The target is the medium/long-chain acyl-CoA thioesterase YigI from Actinomycetes: MPETLLPRADEVERLILASPFHRWLGLRVTALSERSITVQAPWREEFVSDPGRGTAHGGVLAAMADLAADWALVGTIGRAVPTVDLRVDYLRPARPGPLTAVGTVVKPGRQVSVSEAVVTGADGKVVAVGRGTFLSAVEGASR

The starting binder is a nanobody: DVQLQASGGGSVQAGGSLRLSCVASQNIFRYSLSGWYRQVPGSQRERVALIQQDTAAYAGSVEGRFTISRDNAKNSIYLQMNNLKPEDSAVYYCRALLFKVYWGQGTQVTVSS

The two are predicted to dock like this:
Amino acid sequence: MPETLLPRADEVERLILASPFHRWLGLRVTALSERSITVQAPWREEFVSDPGRGTAHGGVLAAMADLAADWALVGTIGRAVPTVDLRVDYLRPARPGPLTAVGTVVKPGRQVSVSEAVVTGADGKVVAVGRGTFLSAVEGASR
Amino acid sequence: DVQLQASGGGSVQAGGSLRLSCVASQNIFRYSLSGWYRQVPGSQRERVALIQQDTAAYAGSVEGRFTISRDNAKNSIYLQMNNLKPEDSAVYYCRALLFKVYWGQGTQVTVSS
């Protein structure tokens, strides 16, 4: 019965789309587990960094990494939380097509959590990886 | 540990309304992913509504009829159920996720035609 205690992907999709930025990205939540989340954004012309090459702006890839790493925590700790830091390594140009990010919890913590993300392009190749520290502490709750 | 206590169930005619309450022993609902589930005998519990902060999600069968809400001062979440139908009859459970899962005891809702 442990899997019936997790939020469903469609439920988390409703929550993630409360953000206007996430609605603008057109995010879908395609998978969720206790320690991971998979999100996908359809391509937008506004993602383009260099019009001549048509590849995605690194800022978009970083946003996908950040939100996937952050929202991976929802199955573990029940909430997405503010990012303390995020490091992103840009490995390949992201050509036009849907962007997919898989966020994975590395270490959940009551004060600070660590999560990572892998961002892939439409061809299935990794275009960026990220790792971040997230402020999971809550105020006013008994510990 | 955190204890959740659900209440407000009862019997009502179809088209009627009920309001369920779930009170927590600690201030959990401010931070948790929380909600209401329901179960008829012989079936698995199904999601009815979820809330985190001010954002809610609903099962399709209740959208437009049910409203989940939160009152942090009373350590409570609520489910306002309007235009009730016989198929809404079930035991209703509140749930909160914050580092682990907490369930309330059920409260029975019976809707007669």
């Amino acid at each position: 019965m442990p899997e019936t205690l997790l939020p469903r992907a469609d439920e988390v999709e409703r929550l993630i789309l409360a953000s206007p930025f996430h609605r603008w990205l057109g995010l879908r939540v395609t998978a969720l587990s206790e320690r991971s989340i998979t999100v996908q954004a359809p391509w937008r012309e506004e993602f383009v960094s260099d019009p001549g090459r048509g590849t995605a702006h690194g800022g978009v890839l970083a946003a996908m990494a950040d939100l996937a790493a952050d929202w991976a925590l929802v199955g573990t700790i029940g909430r997405a939380v503010p990012t303390v830091d995020l490091r992103v390594d840009y490995l390949r140009p992201a050509r036009p097509g849907p962007l997919t990010a898989v966020g994975t919890v590395v270490k959940p913590g009551r004060q600070v959590s660590v999560s990572e993300a892998v961002v892939t392009g439409a061809d299935g190749k990794v275009v960026a990886v990220g790792r971040g520290t997230f402020l999971s502490a809550v105020e006013g709750a008994s510990r | 540990d955190v204890q959740l206590q659900a209440s407000g169930g009862g019997s009502v005619q179809a088209g009627g309304s009920l309001r369920l309450s779930c009170v927590a022993s600690q201030n959990i609902f401010r931070y948790s992913l929380s909600g209401w589930y329901r179960q008829v005998p012989g079936s698995q519990r199904e999601r009815v509504a979820l809330i985190q902060q001010d954002t809610a999600a609903y099962a399709g069968s209740v959208e437009g009829r049910f409203t989940i809400s939160r009152d942090n001062a009373k350590n409570s979440i609520y489910l306002q159920m309007n235009n009730l139908k016989p198929e809404d009859s079930a035991v209703y459970y509140c749930r909160a996720l914050l580092f682990k899962v907490y369930w309330g005891q059920g409260t029975q809702v019976t809707v007669s035609s």

The site combines the target's N-terminal stretch from Leu5 to Ala18, a helix end and loop at Ile77, Gly78 and Arg79, and loops bearing Arg110 and Val138. The nanobody meets it with all three CDRs and part of its framework. Numbering is sequential along each chain, and every substitution is in the binder. All structures and binding effects here are computed, not measured, and may be mistaken.

What happens if Tyr31Trp and Ser32Leu in CDR1 are combined with Leu97Val in CDR3?

Prediction: A loss relative to the starting design. Originally, Tyr31 lies against target Arg79, Val138 and Glu139 and hydrogen-bonds to the Glu139 backbone. Leu97 rests on target Gly78, which Ser32 only grazes. The mutant cannot be placed reliably on the target, so its contacts are unknown and no single substitution can be blamed.

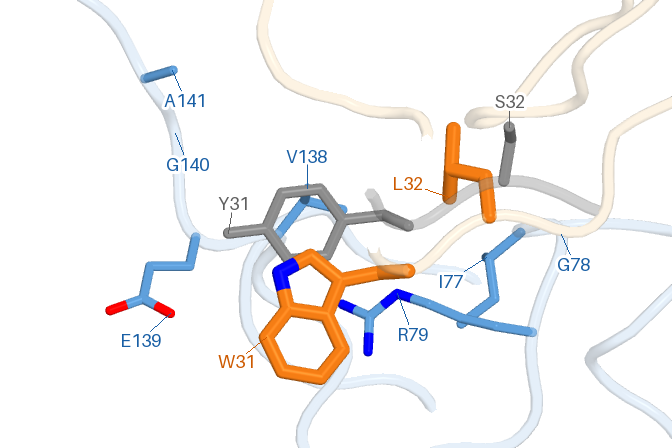
Tyr31Trp and Ser32Leu, with old side chains in gray, new ones in orange, and target residues including Gly78, Arg79 and Val138 in blue. The close-ups each come from a single predicted structure, whose polar contacts are dashed; the text counts only contacts that most of the models share.

What does Leu33Phe do in CDR1?

Prediction: It is expected to hurt badly. Leu33 sits among target Pro7, Leu15 and Gly78, and its backbone hydrogen-bonds to that of Gly78. With phenylalanine, no dependable binding arrangement emerges. A larger, more rigid side chain may fit this spot poorly.

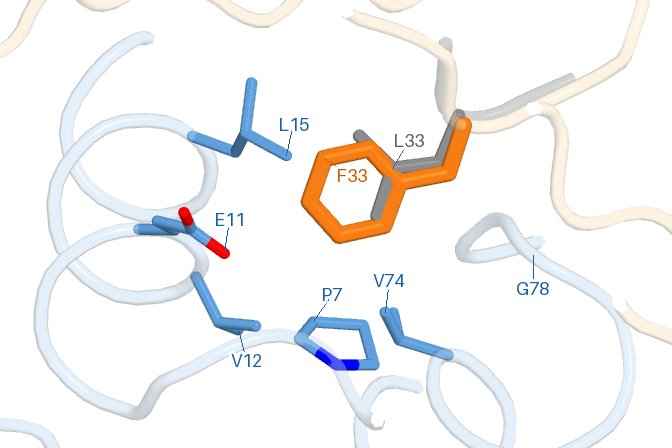
Leu33Phe beside target Pro7, Leu15, Val74 and Gly78.

How about Leu33Thr, together with Tyr58Gln in CDR2 and Leu98Tyr in CDR3?

Prediction: The calculation strongly disfavors this mutant and leaves its position uncertain. Beforehand, Tyr58 only brushes target Arg14, as Leu98 does target Ile77 and Arg79. Short, polar threonine might give up Leu33's hydrophobic packing, but the three effects cannot be separated.

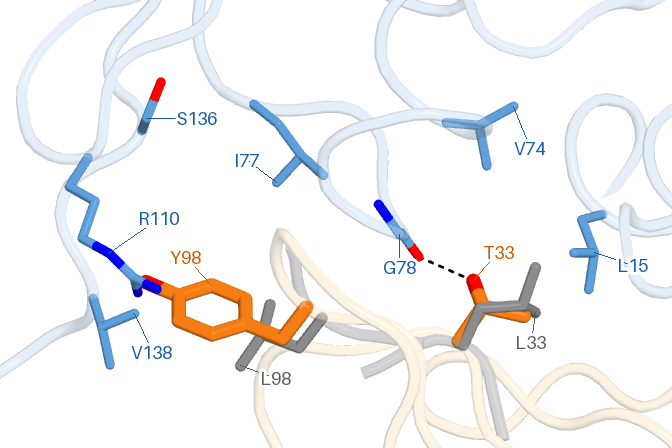
Leu33Thr and Leu98Tyr with target Leu15, Ile77, Gly78 and Arg110.

What if Leu97Lys puts a positive charge in CDR3?

Prediction: A large predicted loss. Leu97 covers target Gly78, where the lack of a side chain allows close packing against the backbone. Burying a charge there would probably be costly, though the mutant yields no trustworthy complex to confirm this.

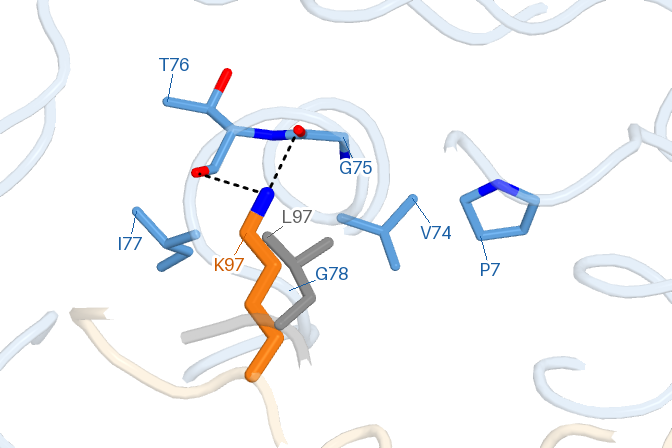
Leu97Lys near target Pro7 and Val74 through Gly78.

How does CDR1 respond to Ser32Thr?

Prediction: The substitution is expected to hurt greatly. Ser32 hardly meets target Gly78, yet an added methyl group leaves the binder without a convincing placement. The contacts do not explain this. Branching next to the backbone might alter the loop's shape.

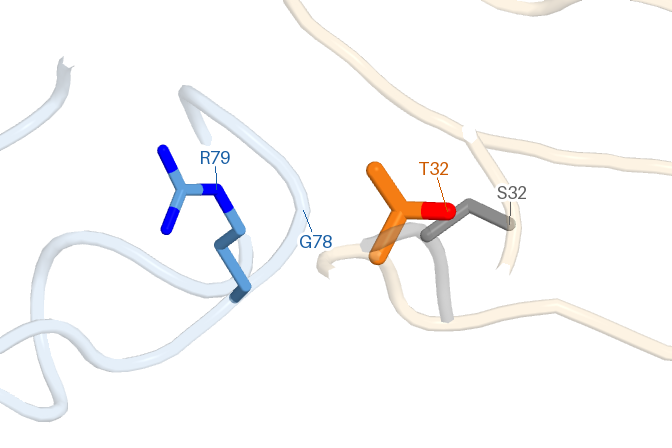
Ser32Thr beside target Gly78 and Arg79.

What comes of Arg30Glu in CDR1 with Gln52Tyr and Gln53Leu in CDR2?

Prediction: A gain, and this mutant replaces the start as the best design so far. Gln52 touches target Arg79 and hydrogen-bonds to the Gly78 backbone. Tyr52 keeps the Arg79 contact, reaches target Leu15 and Trp71, and bonds to the Ala80 backbone instead. A ring tipped with a hydroxyl suits such a mix of hydrophobic surface and backbone.

Elsewhere, binder Leu97 gains target Ile77, while Tyr31 loses its bond to target Glu139 and Leu33 its contact with target Pro7. Positions 30 and 53 make no lasting contact before or after, so Tyr52 is the likeliest contributor, although it is not tested alone.

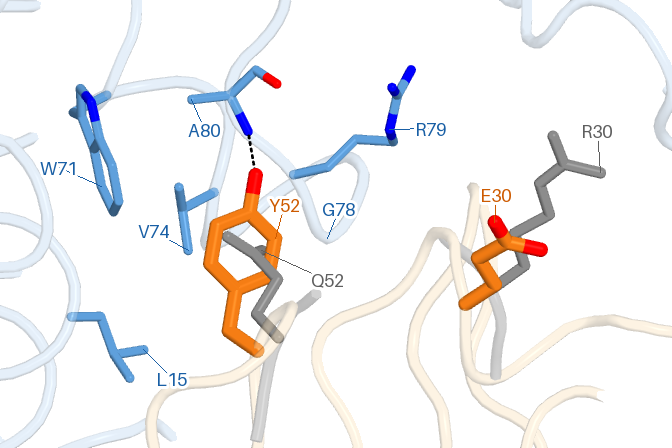
Gln52Tyr and Arg30Glu, with target Leu15, Trp71, Arg79 and Ala80.

With those three carried forward, what do Leu97Trp and Phe99Gly do in CDR3?

Prediction: The pair is heavily disfavored. Leu97 fits against target Gly75, Ile77 and Gly78. Phe99 shares a backbone hydrogen bond with target Ile77 and packs against Ile77, Gly109, Arg110 and Ser136. The mutant has no reliable modelled complex. Tryptophan may crowd the helix end, while glycine removes the ring and may loosen the loop.

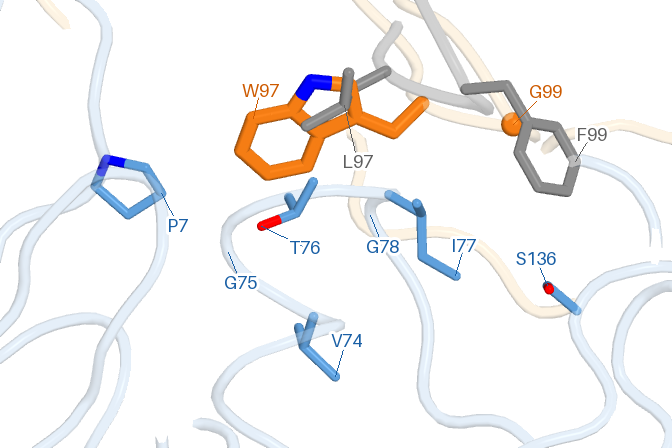
Leu97Trp and Phe99Gly with target Gly75, Ile77, Gly78 and Ser136.

Where does Tyr58Leu in CDR2 leave the design?

Prediction: Essentially unchanged, and the substitution is not kept. Tyr58 now just skims target Glu11. Leu58 makes a backbone hydrogen bond to target Arg14, and binder Tyr31 recovers its bond to target Glu139. Extra hydrogen bonds in a model need not add up to a predicted gain.

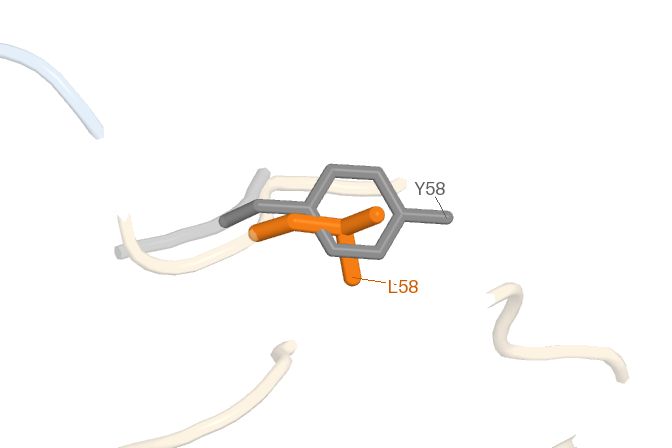
Tyr58Leu, with no target residue near enough to be drawn.

What if Leu98Asp puts a negative charge in CDR3?

Prediction: It is expected to help, and Asp98 joins the best design so far. Leucine makes only glancing contact with target Ile77, Arg79 and Val138, whereas aspartate forms salt bridges with target Arg79 and Arg110. Matching these positive charges is the probable reason. Nearby, binder Leu33 regains target Pro7, Phe99 trades target Ser136 for Pro108, and Tyr31 loses a backbone hydrogen bond to target Arg79.

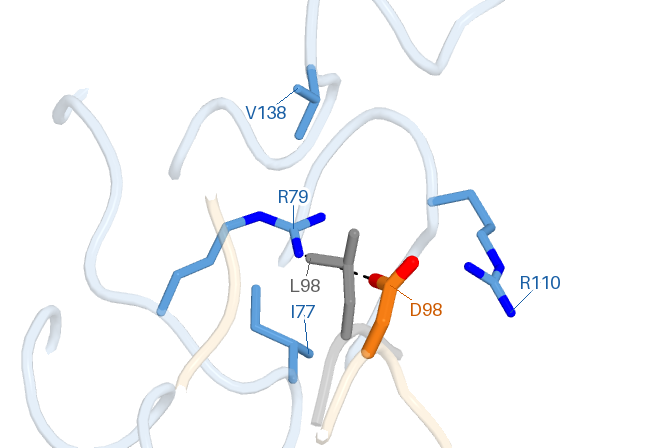
Leu98Asp with target Ile77, Arg79, Arg110 and Val138.

How does Leu33Phe fare in this new setting?

Prediction: A large loss. Phe33 keeps leucine's contacts with target Pro7 and Gly78, including the backbone bond, and adds target Leu15 and Val74. Binder Gln26 also gains a hydrogen bond to target Ser142. However, binder Tyr37 loses its bond to target Leu5, Glu63 its salt bridge to target Arg14, and Leu97 its contact with target Gly75. The ring may make room for itself by shifting the binder.

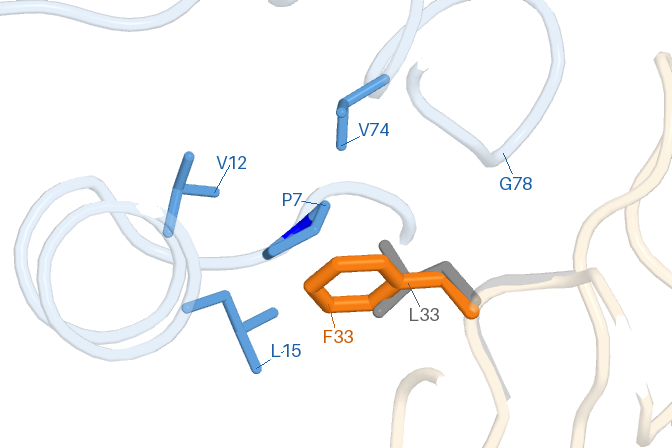
Leu33Phe among target Pro7, Val12, Leu15, Val74 and Gly78.

What about two asparagines in CDR1, Tyr31Asn and Ser32Asn?

Prediction: The calculation favors the pair, and both are carried forward. Tyr31 touches target Arg79, Val138 and Ala141, of which Asn31 retains only Val138. Ser32 scarcely reaches target Gly78 and Arg79, but Asn32 hydrogen-bonds to Arg79. That polar contact may outweigh the lost packing, although neither substitution is tested separately.

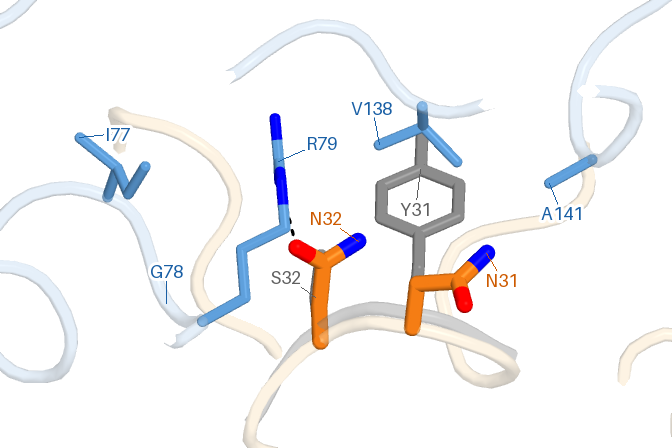
Tyr31Asn and Ser32Asn near target Gly78, Arg79, Val138 and Ala141.

With asparagines next door, what is the effect of Leu33Phe?

Prediction: It is again strongly disfavored. The ring adds target Leu15 and Val74 to leucine's contacts with Pro7 and Gly78, and the backbone bond survives. Nothing is lost elsewhere this time, so the contacts do not account for the result, and the earlier broken bonds cannot be the whole explanation.

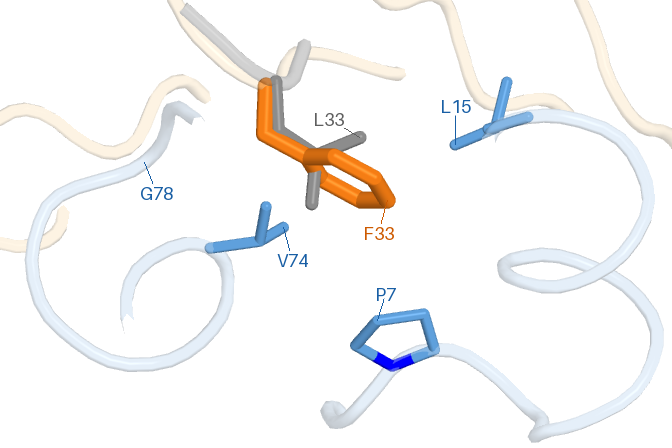
Leu33Phe with target Pro7, Leu15, Val74 and Gly78.

And if Leu33Phe is paired with Ala57Val in CDR2?

Prediction: The mutant suffers a large predicted loss. Phe33 holds leucine's contacts and adds target Leu15. Val57 keeps alanine's contact with target Glu11 and extends to Arg14. This added packing offers no explanation, but the results for Leu33Phe alone make it the main suspect.

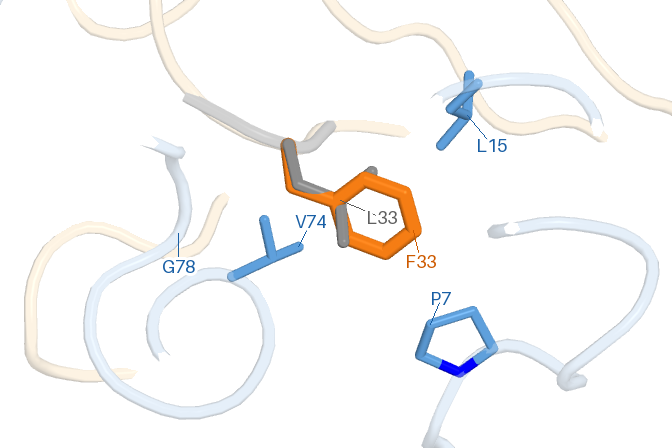
Leu33Phe in the double mutant, beside target Pro7, Leu15, Val74 and Gly78.

What does Phe99Glu do, placing a second acid beside binder Asp98?

Prediction: It is expected to hurt severely. Glu99 preserves the backbone bond to target Ile77, still touches Ile77 and Arg110, and adds a hydrogen bond to the Arg110 backbone. But it forms no salt bridge and gives up the ring's packing against target Pro108 and Gly109. Farther away, binder Arg47 loses target Thr4 and Pro7, while binder Arg95 picks up target Met1. Position 99 appears to need a broad nonpolar surface more than a charge.

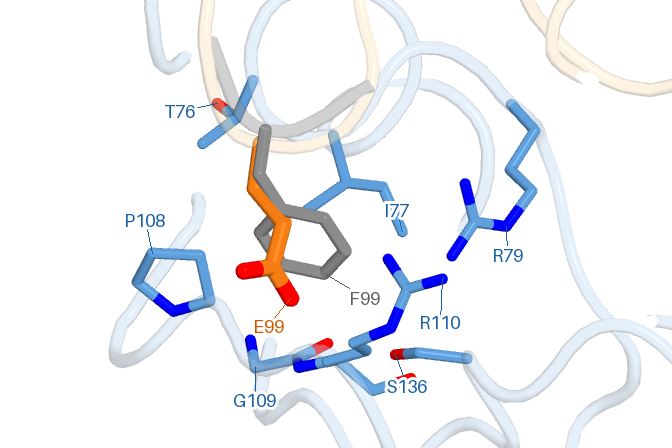
Phe99Glu with target Ile77, Pro108, Gly109 and Arg110.

What happens when Asn32Ser and Asp98Leu restore two starting residues?

Prediction: A loss against the best design so far. The hydrogen bond from position 32 to target Arg79 disappears, as do the salt bridges from position 98 to target Arg79 and Arg110, leaving only light touches. Binder Asn31 gains a backbone bond to target Arg79, Leu97 reaches target Thr76, and Phe99 swaps target Pro108 for Ser136, apparently without compensating. This supports the value of polar partners for the arginines.

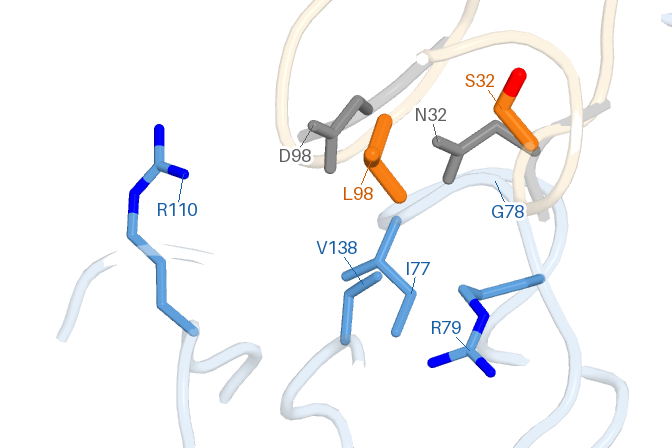
Asp98Leu and Asn32Ser with target Gly78, Arg79 and Arg110.

How does Leu33Phe behave alongside Leu97Asn?

Prediction: The calculation disfavors the pair by a wide margin. Phe33 keeps target Pro7 and the backbone bond to Gly78 and adds Leu15 and Val74, but no longer packs against Gly78. Where Leu97 covers target Gly75, Ile77 and Gly78, polar Asn97 meets only Gly78. Binder Arg45 gains target Leu5. Thinner packing over the helix end may compound the cost of Phe33.

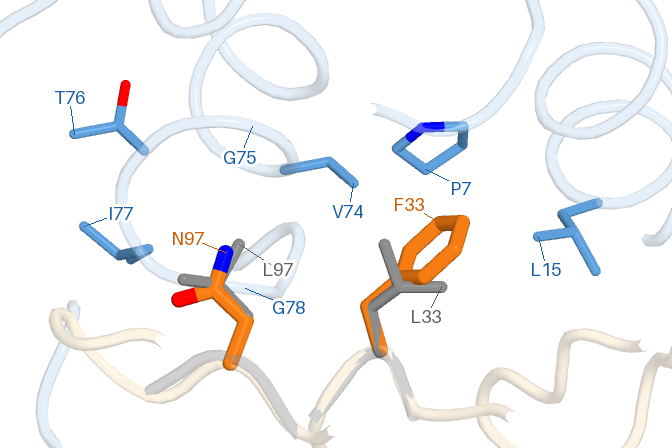
Leu33Phe and Leu97Asn with target Pro7, Leu15 and Val74 through Gly78.

The best design overall, a large predicted gain over the start, carries Arg30Glu, Tyr31Asn, Ser32Asn, Gln52Tyr, Gln53Leu and Leu98Asp: DVQLQASGGGSVQAGGSLRLSCVASQNIFENNLSGWYRQVPGSQRERVALIYLDTAAYAGSVEGRFTISRDNAKNSIYLQMNNLKPEDSAVYYCRALDFKVYWGQGTQVTVSS

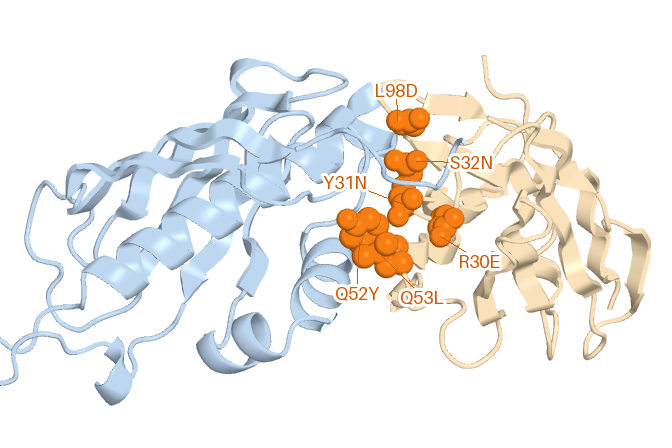
The final complex, with the target in pale blue, the binder in pale orange, and side chains that differ from the start as orange spheres.

So what does this target want from a binder? The predictions favor a close hydrophobic fit around target Ile77 and Gly78, supplied by binder Leu33, Leu97 and Phe99, with backbone hydrogen bonds from positions 33 and 99. They favor an acid at binder position 98, paired with target Arg79 and Arg110. Less certainly, since each arrives with other substitutions, they favor tyrosine at 52 against target Leu15 and Trp71, and asparagine at 32 bonding to target Arg79. The binder's framework residues Tyr37, Arg47, Glu63 and Trp103 hold the target's N-terminal stretch in the model, though none is varied.

The calculation disfavors phenylalanine at binder position 33 in every setting tried, even though it touches more of the target. It also disfavors threonine at 32, lysine at 97 and glutamate at 99, and every mutant that replaces Leu33, Leu97 or Phe99 is a predicted loss.